# Redesigning a Helical Minibinder Against a Bacterial Four-Helix Bundle

The target is a four-helix bundle protein from Bacteria, and the sequence shown may be one domain of it. The binder is an 80-residue minibinder.

Target sequence: MTTFTKFEEIEAWKSAEKIVVKIYAILKLSSASKDWAFRDQIQRAAVSIMCNIAEGFESRSDRTFYDMLRRSKGSCGEVRTLLYISQQVGYINPKDYNEIRTLCITCSSQLSNLMAHLERTREEISSRRKWGSAKN

Starting design of the binder: SEMAITKEMYLEMLRDRRRLVRWLREHRSSGSSSGGSEGADARRIASLIRRLKATDDPAEFRELKSAIFRLYVRFRRRNR

Computed backbone of the complex, before any changes:
């Protein structure tokens, strides 16, 4: 995290980009190609993962970044749910479902790791203030 | 190639951003002094998209994607 100068270097953002590209490619060629409402919903959720990471990073506020990363995790969950539905209705095969689902889980883990790092840094700063003002 | 597929899907993703597409249409021709930062951003995004379509260089493709997405993030923040 502290070594990143661009959001494109963030592993979670790279994972999110892969998710977006794969979803666009698979749904364009699937039986879902004419289901515009469904495609729009899952594609928007996937793009939101990328956008929330980038917007949070560009805010240059650790608190805002943490909140936007949390929103990205929510979008990962939304994509996973819509992928499950896609398989249930026959829009994607089990291999594609499992592949993208794994990417979403990886992305969510990478987001969690980044959020934990931000939380640890905040706790370290807060702990120093407590130690310096309170004793015992 | 894999780059060609990725490029096509990325361009499709950008075209799906209907507010962005409309905004680019409305502000690209506003190149004189009254255009402000929005006109400059619109012209730059349009120029970068043209270069993205034309490039065969993987390193250039990655840099153009990054530049476009950064400007798109700025657009989203301004137009919320």
């Amino acid at each position: 995290m502290t070594t990143f100068t661009k959001f494109e270097e963030i592993e979670a953002w790279k994972s999110a980009e892969k998710i977006v590209v794969k979803i666009y490619a698979i749904l364009k060629l699937s039986s879902a190609s004419k289901d515009w409402a469904f495609r729009d919903q899952i594609q928007r959720a996937a793009v939101s993962i990328m956008c929330n990471i980038a917007e949070g990073f560009e805010s240059r506020s650790d608190r805002t970044f943490y909140d936007m990363l949390r929103r990205s995790k929510g979008s990962c969950g939304e994509v996973r749910t819509l992928l499950y539905i896609s398989q249930q209705v026959g829009y994607i095969n089990p291999k594609d479902y499992n592949e993208i689902r794994t990417l979403c889980i990886t992305c969510s883990s990478q987001l969690s790791n980044l959020m934990a790092h931000l939380e640890r840094t905040r706790e370290e700063i807060s702990s120093r203030r407590k130690w310096g003002s309170a004793k015992n | 190639s894999e780059m060609a597929i990725t490029k096509e899907m990325y361009l499709e993703m950008l075209r799906d951003r209907r507010r962005l597409v409309r905004w680019l249409r409305e502000h690209r021709s506003s190149g004189s002094s009254s255009g402000g930062s929005e006109g400059a951003d619109a012209r730059r995004i349009a120029s970068l998209i043209r270069r993205l379509k034309a490039t065969d260089d993987p390193a250039e493709f990655r840099e153009l994607k990054s530049a476009i997405f950064r400007l798109y993030v700025r657009f989203r923040r301004r137009n919320r």

The structures described here are models, and every effect on binding is a computed judgement of the interface, not a laboratory measurement. Whether any of these designs really binds is unknown.

The site lies on helical surfaces of the target. Its nonpolar part includes F7, W13, V20, V21, Y24, V47, M50, C51 and A54. Around this lie charged residues: the acids E8, E17 and E55, and the bases K28 and R39. The binder met this surface with its helices 1 and 3. From helix 1, M9 and M13 packed against nonpolar target residues, while E12 paired with the target's K28 and R39. From helix 3, F69 reached the target's F7, W13, M50, C51 and A54, and K65, R70 and R76 paired with target acids. Each round below was compared with the working design, meaning the best design up to that point.

Round 1. Two substitutions were made together, R17Y on helix 1 and S66N on helix 3. In the working design, R17 sat near the target's R44, a residue of like charge, and S66 hydrogen-bonded to the target's E8 and packed against it. Predicted binding was much weaker, so the working design stood. Y17 now packed on the target's V47, and N66 still lay against E8 but without the hydrogen bond. That lost bond may have contributed, though the pair cannot be separated.

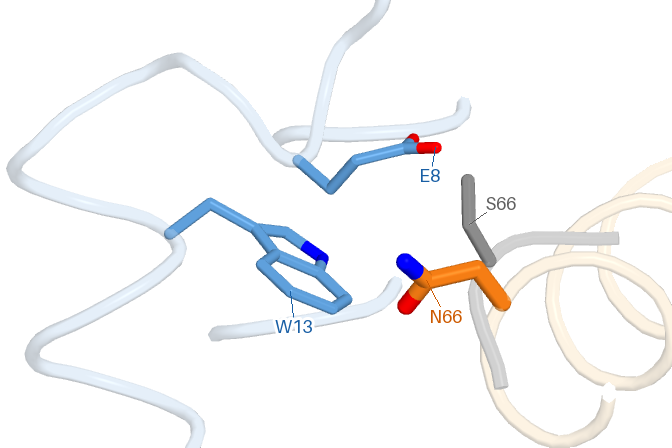
Close-up of S66N, with the old side chain in gray, the new one in orange and the target's E8 and W13 in blue. The close-ups each come from a single predicted structure, whose polar contacts are dashed; some don't hold up in repeat predictions, and the text doesn't count them.

Round 2. The substitution was R28A, in a loop of the binder where R28 had no lasting contact with the target. Predicted binding came out weaker, and R28 was kept. A28 touched nothing on the target either. Elsewhere, the binder's V73 gained packing on the target's E58 while S66 lost its packing on E8. These small shifts do not clearly explain the result.

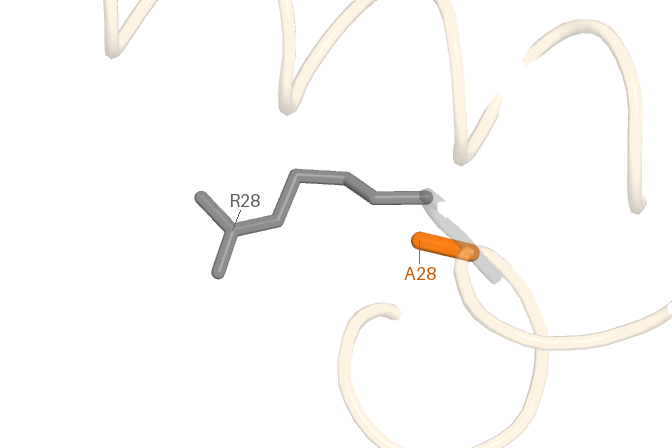
Close-up of R28A, where no target residue is near enough to be drawn.

Round 3. Y10R on helix 1 was combined with S66K on helix 3. Y10 had made only slight contact with the target's E17, whereas S66 held its hydrogen bond to the target's E8. The pair left predicted binding much weaker and was not carried forward. The model gave no reliable placement for R10 or K66, so their contacts cannot be read. Each new side chain was positively charged and had an acid nearby on the target, yet that was evidently not enough; the much greater bulk of lysine at position 66 is one possible cause.

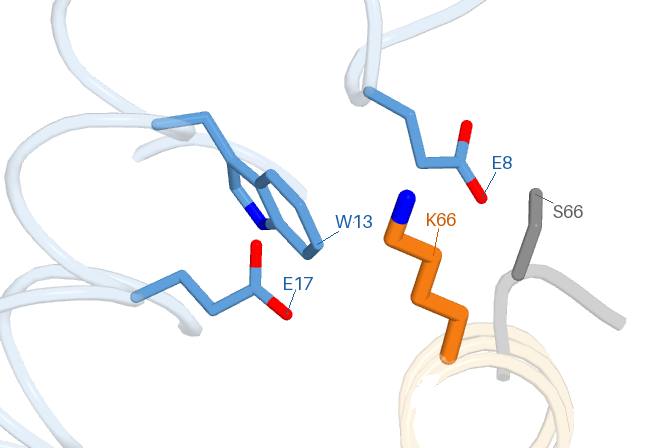
Close-up of S66K, with the target's E8, W13 and E17.

Round 4. K65T changed a helix 3 residue that had formed a salt bridge with the target's E17. A large drop in predicted binding followed, and K65 stayed in the working design. The position of T65 against the target could not be modelled with confidence. Threonine carries no charge, so losing the attraction to E17 is the likely reason.

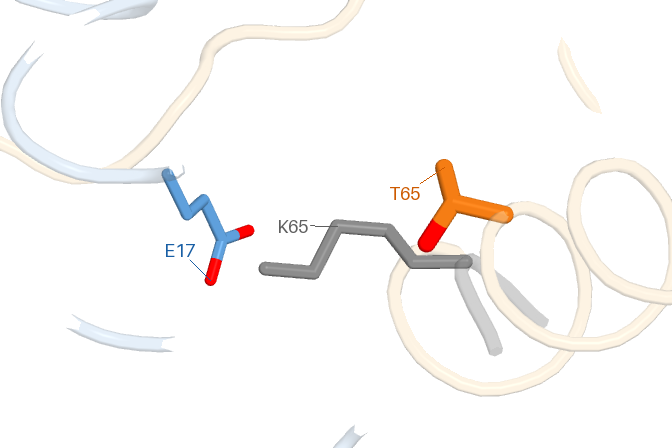
Close-up of K65T, with the target's E17.

Round 5. R17N altered helix 1 at the residue that lay near the target's R44. On charge alone, taking an arginine away from another arginine might seem favorable. Predicted binding was nevertheless much weaker, and the working design was unchanged. N17 made only a glancing contact with the target's Y24, and the whole binder settled differently. Its I5 now packed on the target's E17, K18 and V21, while its E8 lost the salt bridge to K28 and its M9 lost Y24 and A25. The lost contacts may matter, but why this substitution moved the binder is not clear.

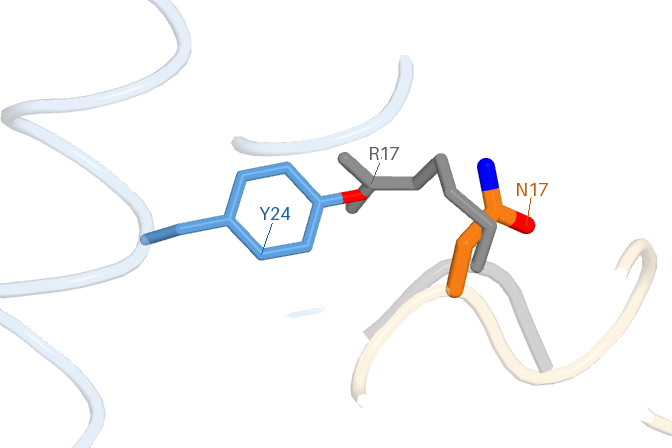
Close-up of R17N, with the old binder laid onto the new pose and the target's Y24 shown.

Round 6. Near the end of helix 3, R76I and R77K were introduced together. R76 had packed on the target's C51 and formed a salt bridge with E55, and R77 had packed on that same E55. The double change was predicted to bind much more weakly, and both arginines were retained. I76 still packed on C51 and K77 still packed on E55, but the salt bridge from position 76 was gone. Since isoleucine cannot pair with an acid, that loss is a plausible cause, although R77K was not tested separately.

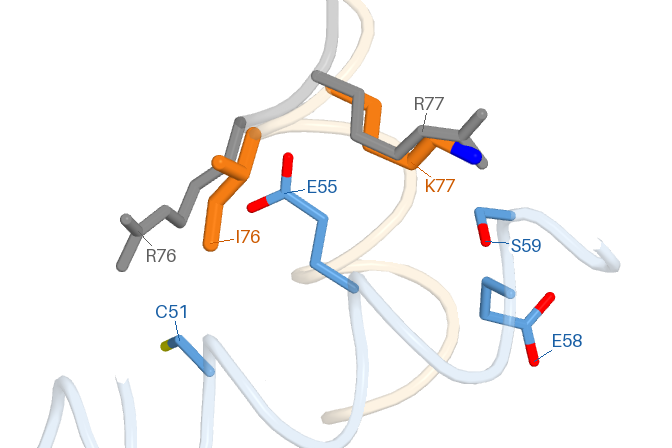
Close-up of R76I and R77K, with the target's C51, E55, E58 and S59.

Round 7. M9V on helix 1 was paired with F69Y on helix 3. M9 had packed on the target's V21, Y24 and A25, and F69 on F7, W13, M50, C51 and A54. Predicted binding fell far below that of the working design, which therefore kept M9 and F69. Neither new side chain could be placed reliably. Tyrosine would bring a polar hydroxyl group toward a largely nonpolar patch, which may have hurt, but this round alone cannot assign the blame.

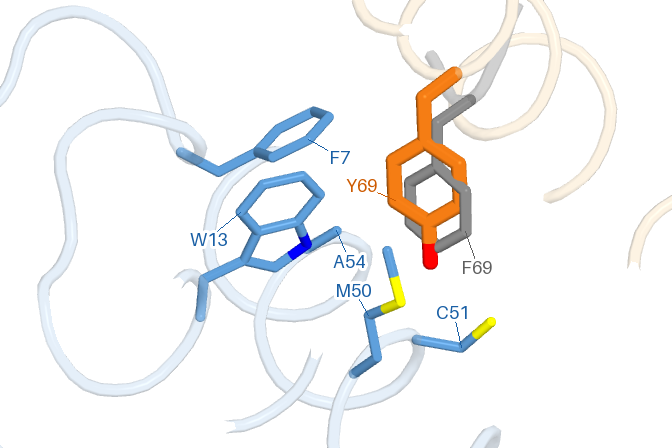
Close-up of F69Y, with the target's F7, W13, M50, C51 and A54.

Round 8. Position 9 was then changed alone, by M9L. The methionine's partners were the target's V21, Y24 and A25. With leucine there, predicted binding was weaker, and M9 remained. L9 packed only on A25, and the binder's R70 lost its packing on the target's F7. The reduced nonpolar contact with V21 and Y24 probably accounts for at least part of the decline.

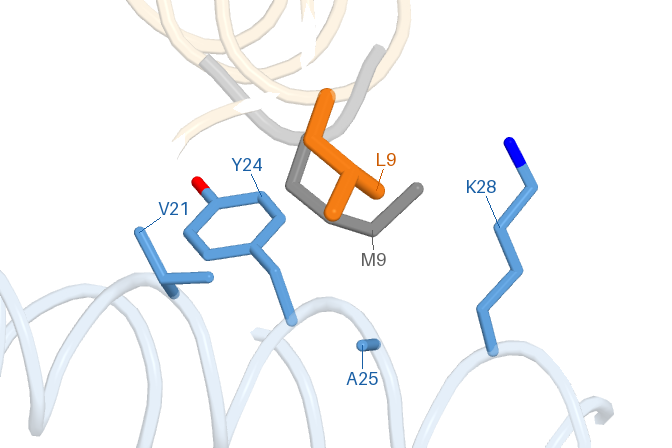
Close-up of M9L, with the target's V21, Y24, A25 and K28.

Round 9. M9V came next, this time by itself, again replacing the methionine that packed on the target's V21, Y24 and A25. Predicted binding was stronger, and V9 entered the working design. The valine kept V21 and Y24 while giving up A25. Elsewhere, the binder's Y10 gained a hydrogen bond to the target's E17 and R70 a salt bridge with E58, while D16 kept its hydrogen bond to Y24 but lost its packing there. The smaller side chain may have let the helices settle into these added polar contacts.

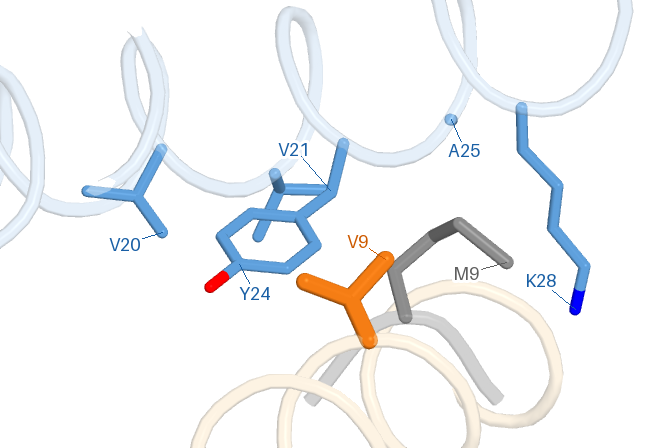
Close-up of M9V, with the target's V20, V21, Y24, A25 and K28.

Round 10. F69I replaced the aromatic residue of helix 3 that packed on the target's F7, W13, M50, C51 and A54. Predicted binding was weaker, so F69 was kept. I69 held F7, W13 and M50 but not C51 or A54. Nearby, Y72 gained packing on V47, V73 exchanged A54 for C51, and R76 gained a hydrogen bond to N52; S66 lost its packing on the target's E8, and R70 its salt bridge there. The smaller nonpolar surface of isoleucine is a reasonable explanation in this setting.

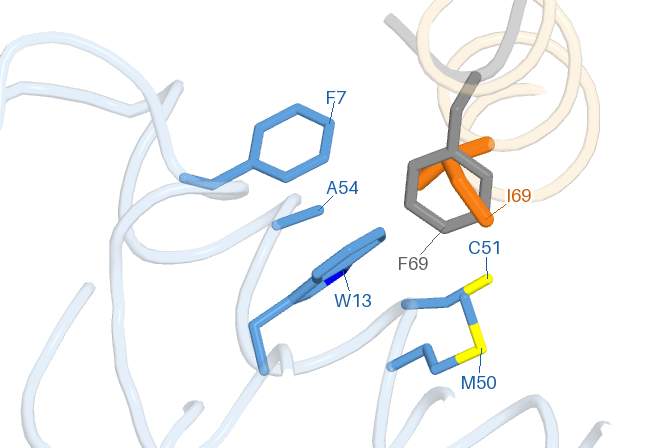
Close-up of F69I made as a single change, with the target's F7, W13, M50, C51 and A54.

Round 11. The same phenylalanine, with the same five target partners, was replaced in F69H. This time predicted binding was much weaker, and the histidine was dropped. H69 still packed on F7, W13, M50 and C51, losing only A54. On helix 1, Y10 lost its contacts with the target's E17, and E12 traded packing on Y24 for packing on K28. Histidine is more polar than phenylalanine, which probably suits this nonpolar patch poorly even where contact persists.

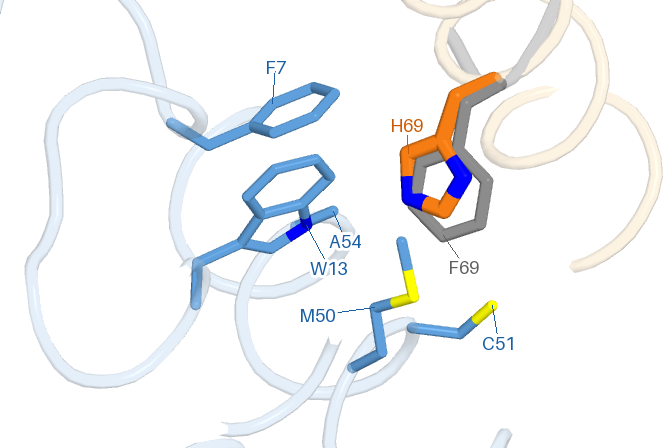
Close-up of F69H, with the target's F7, W13, M50, C51 and A54.

Round 12. R80A fell in the loop at the binder's end. R80 had formed a salt bridge with the target's E55 while lying near R71, which carries the same charge as arginine. Predicted binding was essentially unchanged, and the working design kept R80. A80 had no lasting contact with the target, and the binder's E8 also lost its salt bridge with K28. Removing an attraction and a repulsion together may have roughly balanced out.

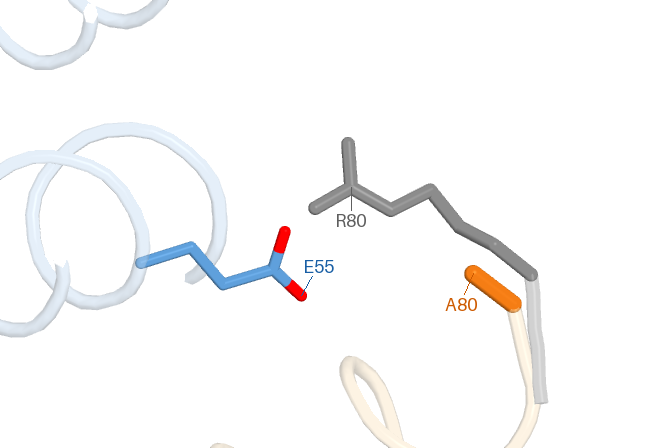
Close-up of R80A, with the target's E55.

Round 13. D16Q on helix 1 was joined with S66I on helix 3. D16 had hydrogen-bonded to the target's Y24, and S66 to the target's E8. The result was much weaker predicted binding, and neither substitution was adopted. No trustworthy contacts could be read for Q16 or I66. Isoleucine cannot replace the side-chain hydrogen bonding of serine, which may be part of the problem, but the share owed to D16Q is unknown.

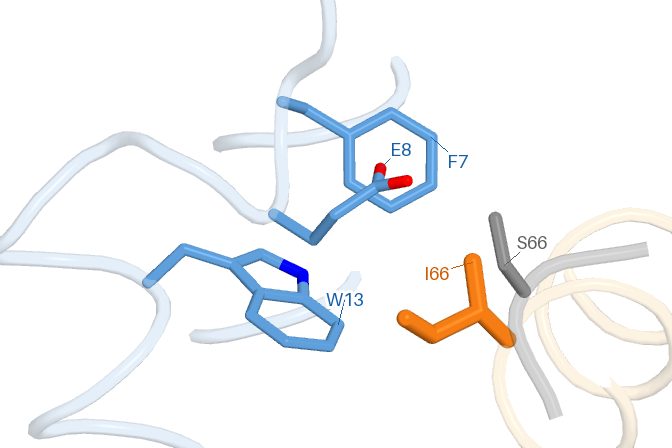
Close-up of S66I, with the target's F7, E8 and W13.

Round 14. K65E reversed the charge at the helix 3 position that formed a salt bridge with the target's E17. Predicted binding was again much weaker, and the lysine stayed. E65 now sat near E17 with the same negative charge. The binder's R62 picked up a salt bridge with E17, but Y10 lost its contacts there and R70 lost its salt bridge with E58. Repulsion between the two acids is the likeliest reason.

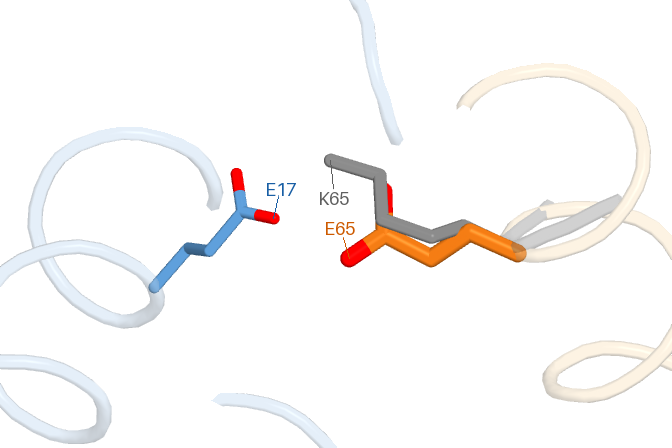
Close-up of K65E, with the target's E17.

Round 15. On helix 3, E63R was made together with F69I. E63 had no lasting contact with the target, while F69 packed on F7, W13, M50, C51 and A54. Predicted binding was stronger, and both changes joined the working design. R63 did not touch the target either. I69 packed on F7, W13 and M50, V73 gained C51, and R76 gained a hydrogen bond to N52, much as when F69I was made alone. The contacts therefore do not explain why isoleucine fared better in company with R63, and E63R was never tried by itself.

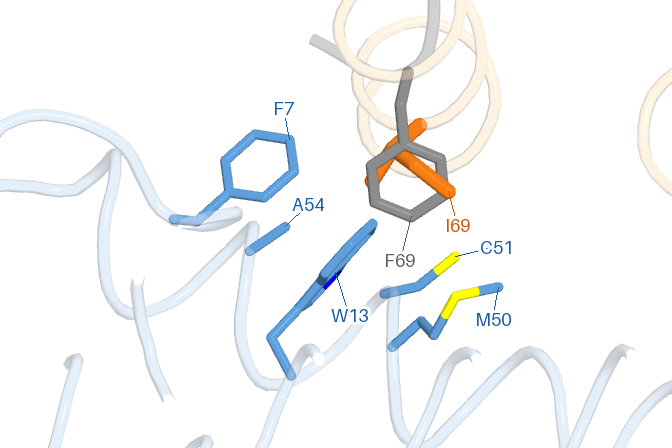
Close-up of F69I made alongside E63R, with the target's F7, W13, M50, C51 and A54.

Round 16. D16N on helix 1 was combined with I69L on helix 3. D16 had hydrogen-bonded to the target's Y24, and I69 had packed on F7, W13 and M50. Predicted binding was weaker, leaving the working design as it was. N16 only grazed the target's Y24 and Q43, L69 kept F7 and W13 but lost M50, and V73 lost C51. Lost contact at both positions may have contributed, and the two effects cannot be separated.

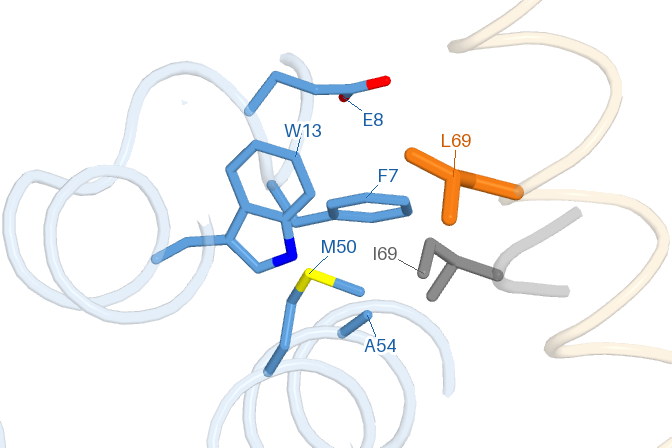
Close-up of I69L, with the target's F7, E8, W13, M50 and A54.

The best design overall was the one from round 15, which differs from the start by M9V, E63R and F69I.

Final design of the binder: SEMAITKEVYLEMLRDRRRLVRWLREHRSSGSSSGGSEGADARRIASLIRRLKATDDPAEFRRLKSAIIRLYVRFRRRNR

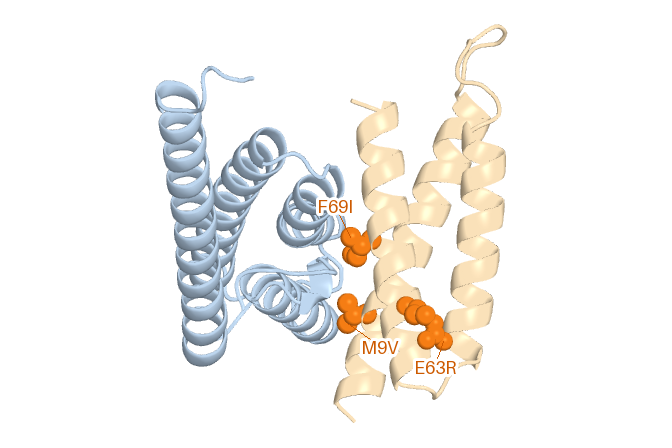
The whole final complex, with the target in pale blue, the binder in pale orange and the side chains that differ from the start as orange spheres.

What this target wants, as far as the predictions show, is a nonpolar core with well-placed charges around it. At position 9 they favor valine, which keeps the target's V21 and Y24, over methionine, and methionine over leucine. Position 69 calls for a nonpolar side chain against F7, W13 and M50. Phenylalanine was preferred to isoleucine when that change was made alone, but isoleucine was part of the best design alongside R63. Histidine there is best avoided, and tyrosine probably is too, since it failed beside M9V, a change that helped by itself.

The clearest charge lesson is at position 65, where lysine suits the target's E17 and both a neutral and an acidic replacement were predicted to be much worse. R76 and R77 are worth keeping near E55, though they were changed only as a pair. S66, beside the target's E8, and D16, beside Y24, also look worth keeping, with more doubt because every substitution there came with another. R80 appears free to change.

Contacts do not tell the whole story. R17 and R28 were favored over the replacements tried, although neither had an evident attractive contact with the target. A sound approach is to preserve the nonpolar core, match the target's acids with basic residues, and test substitutions singly before combining them.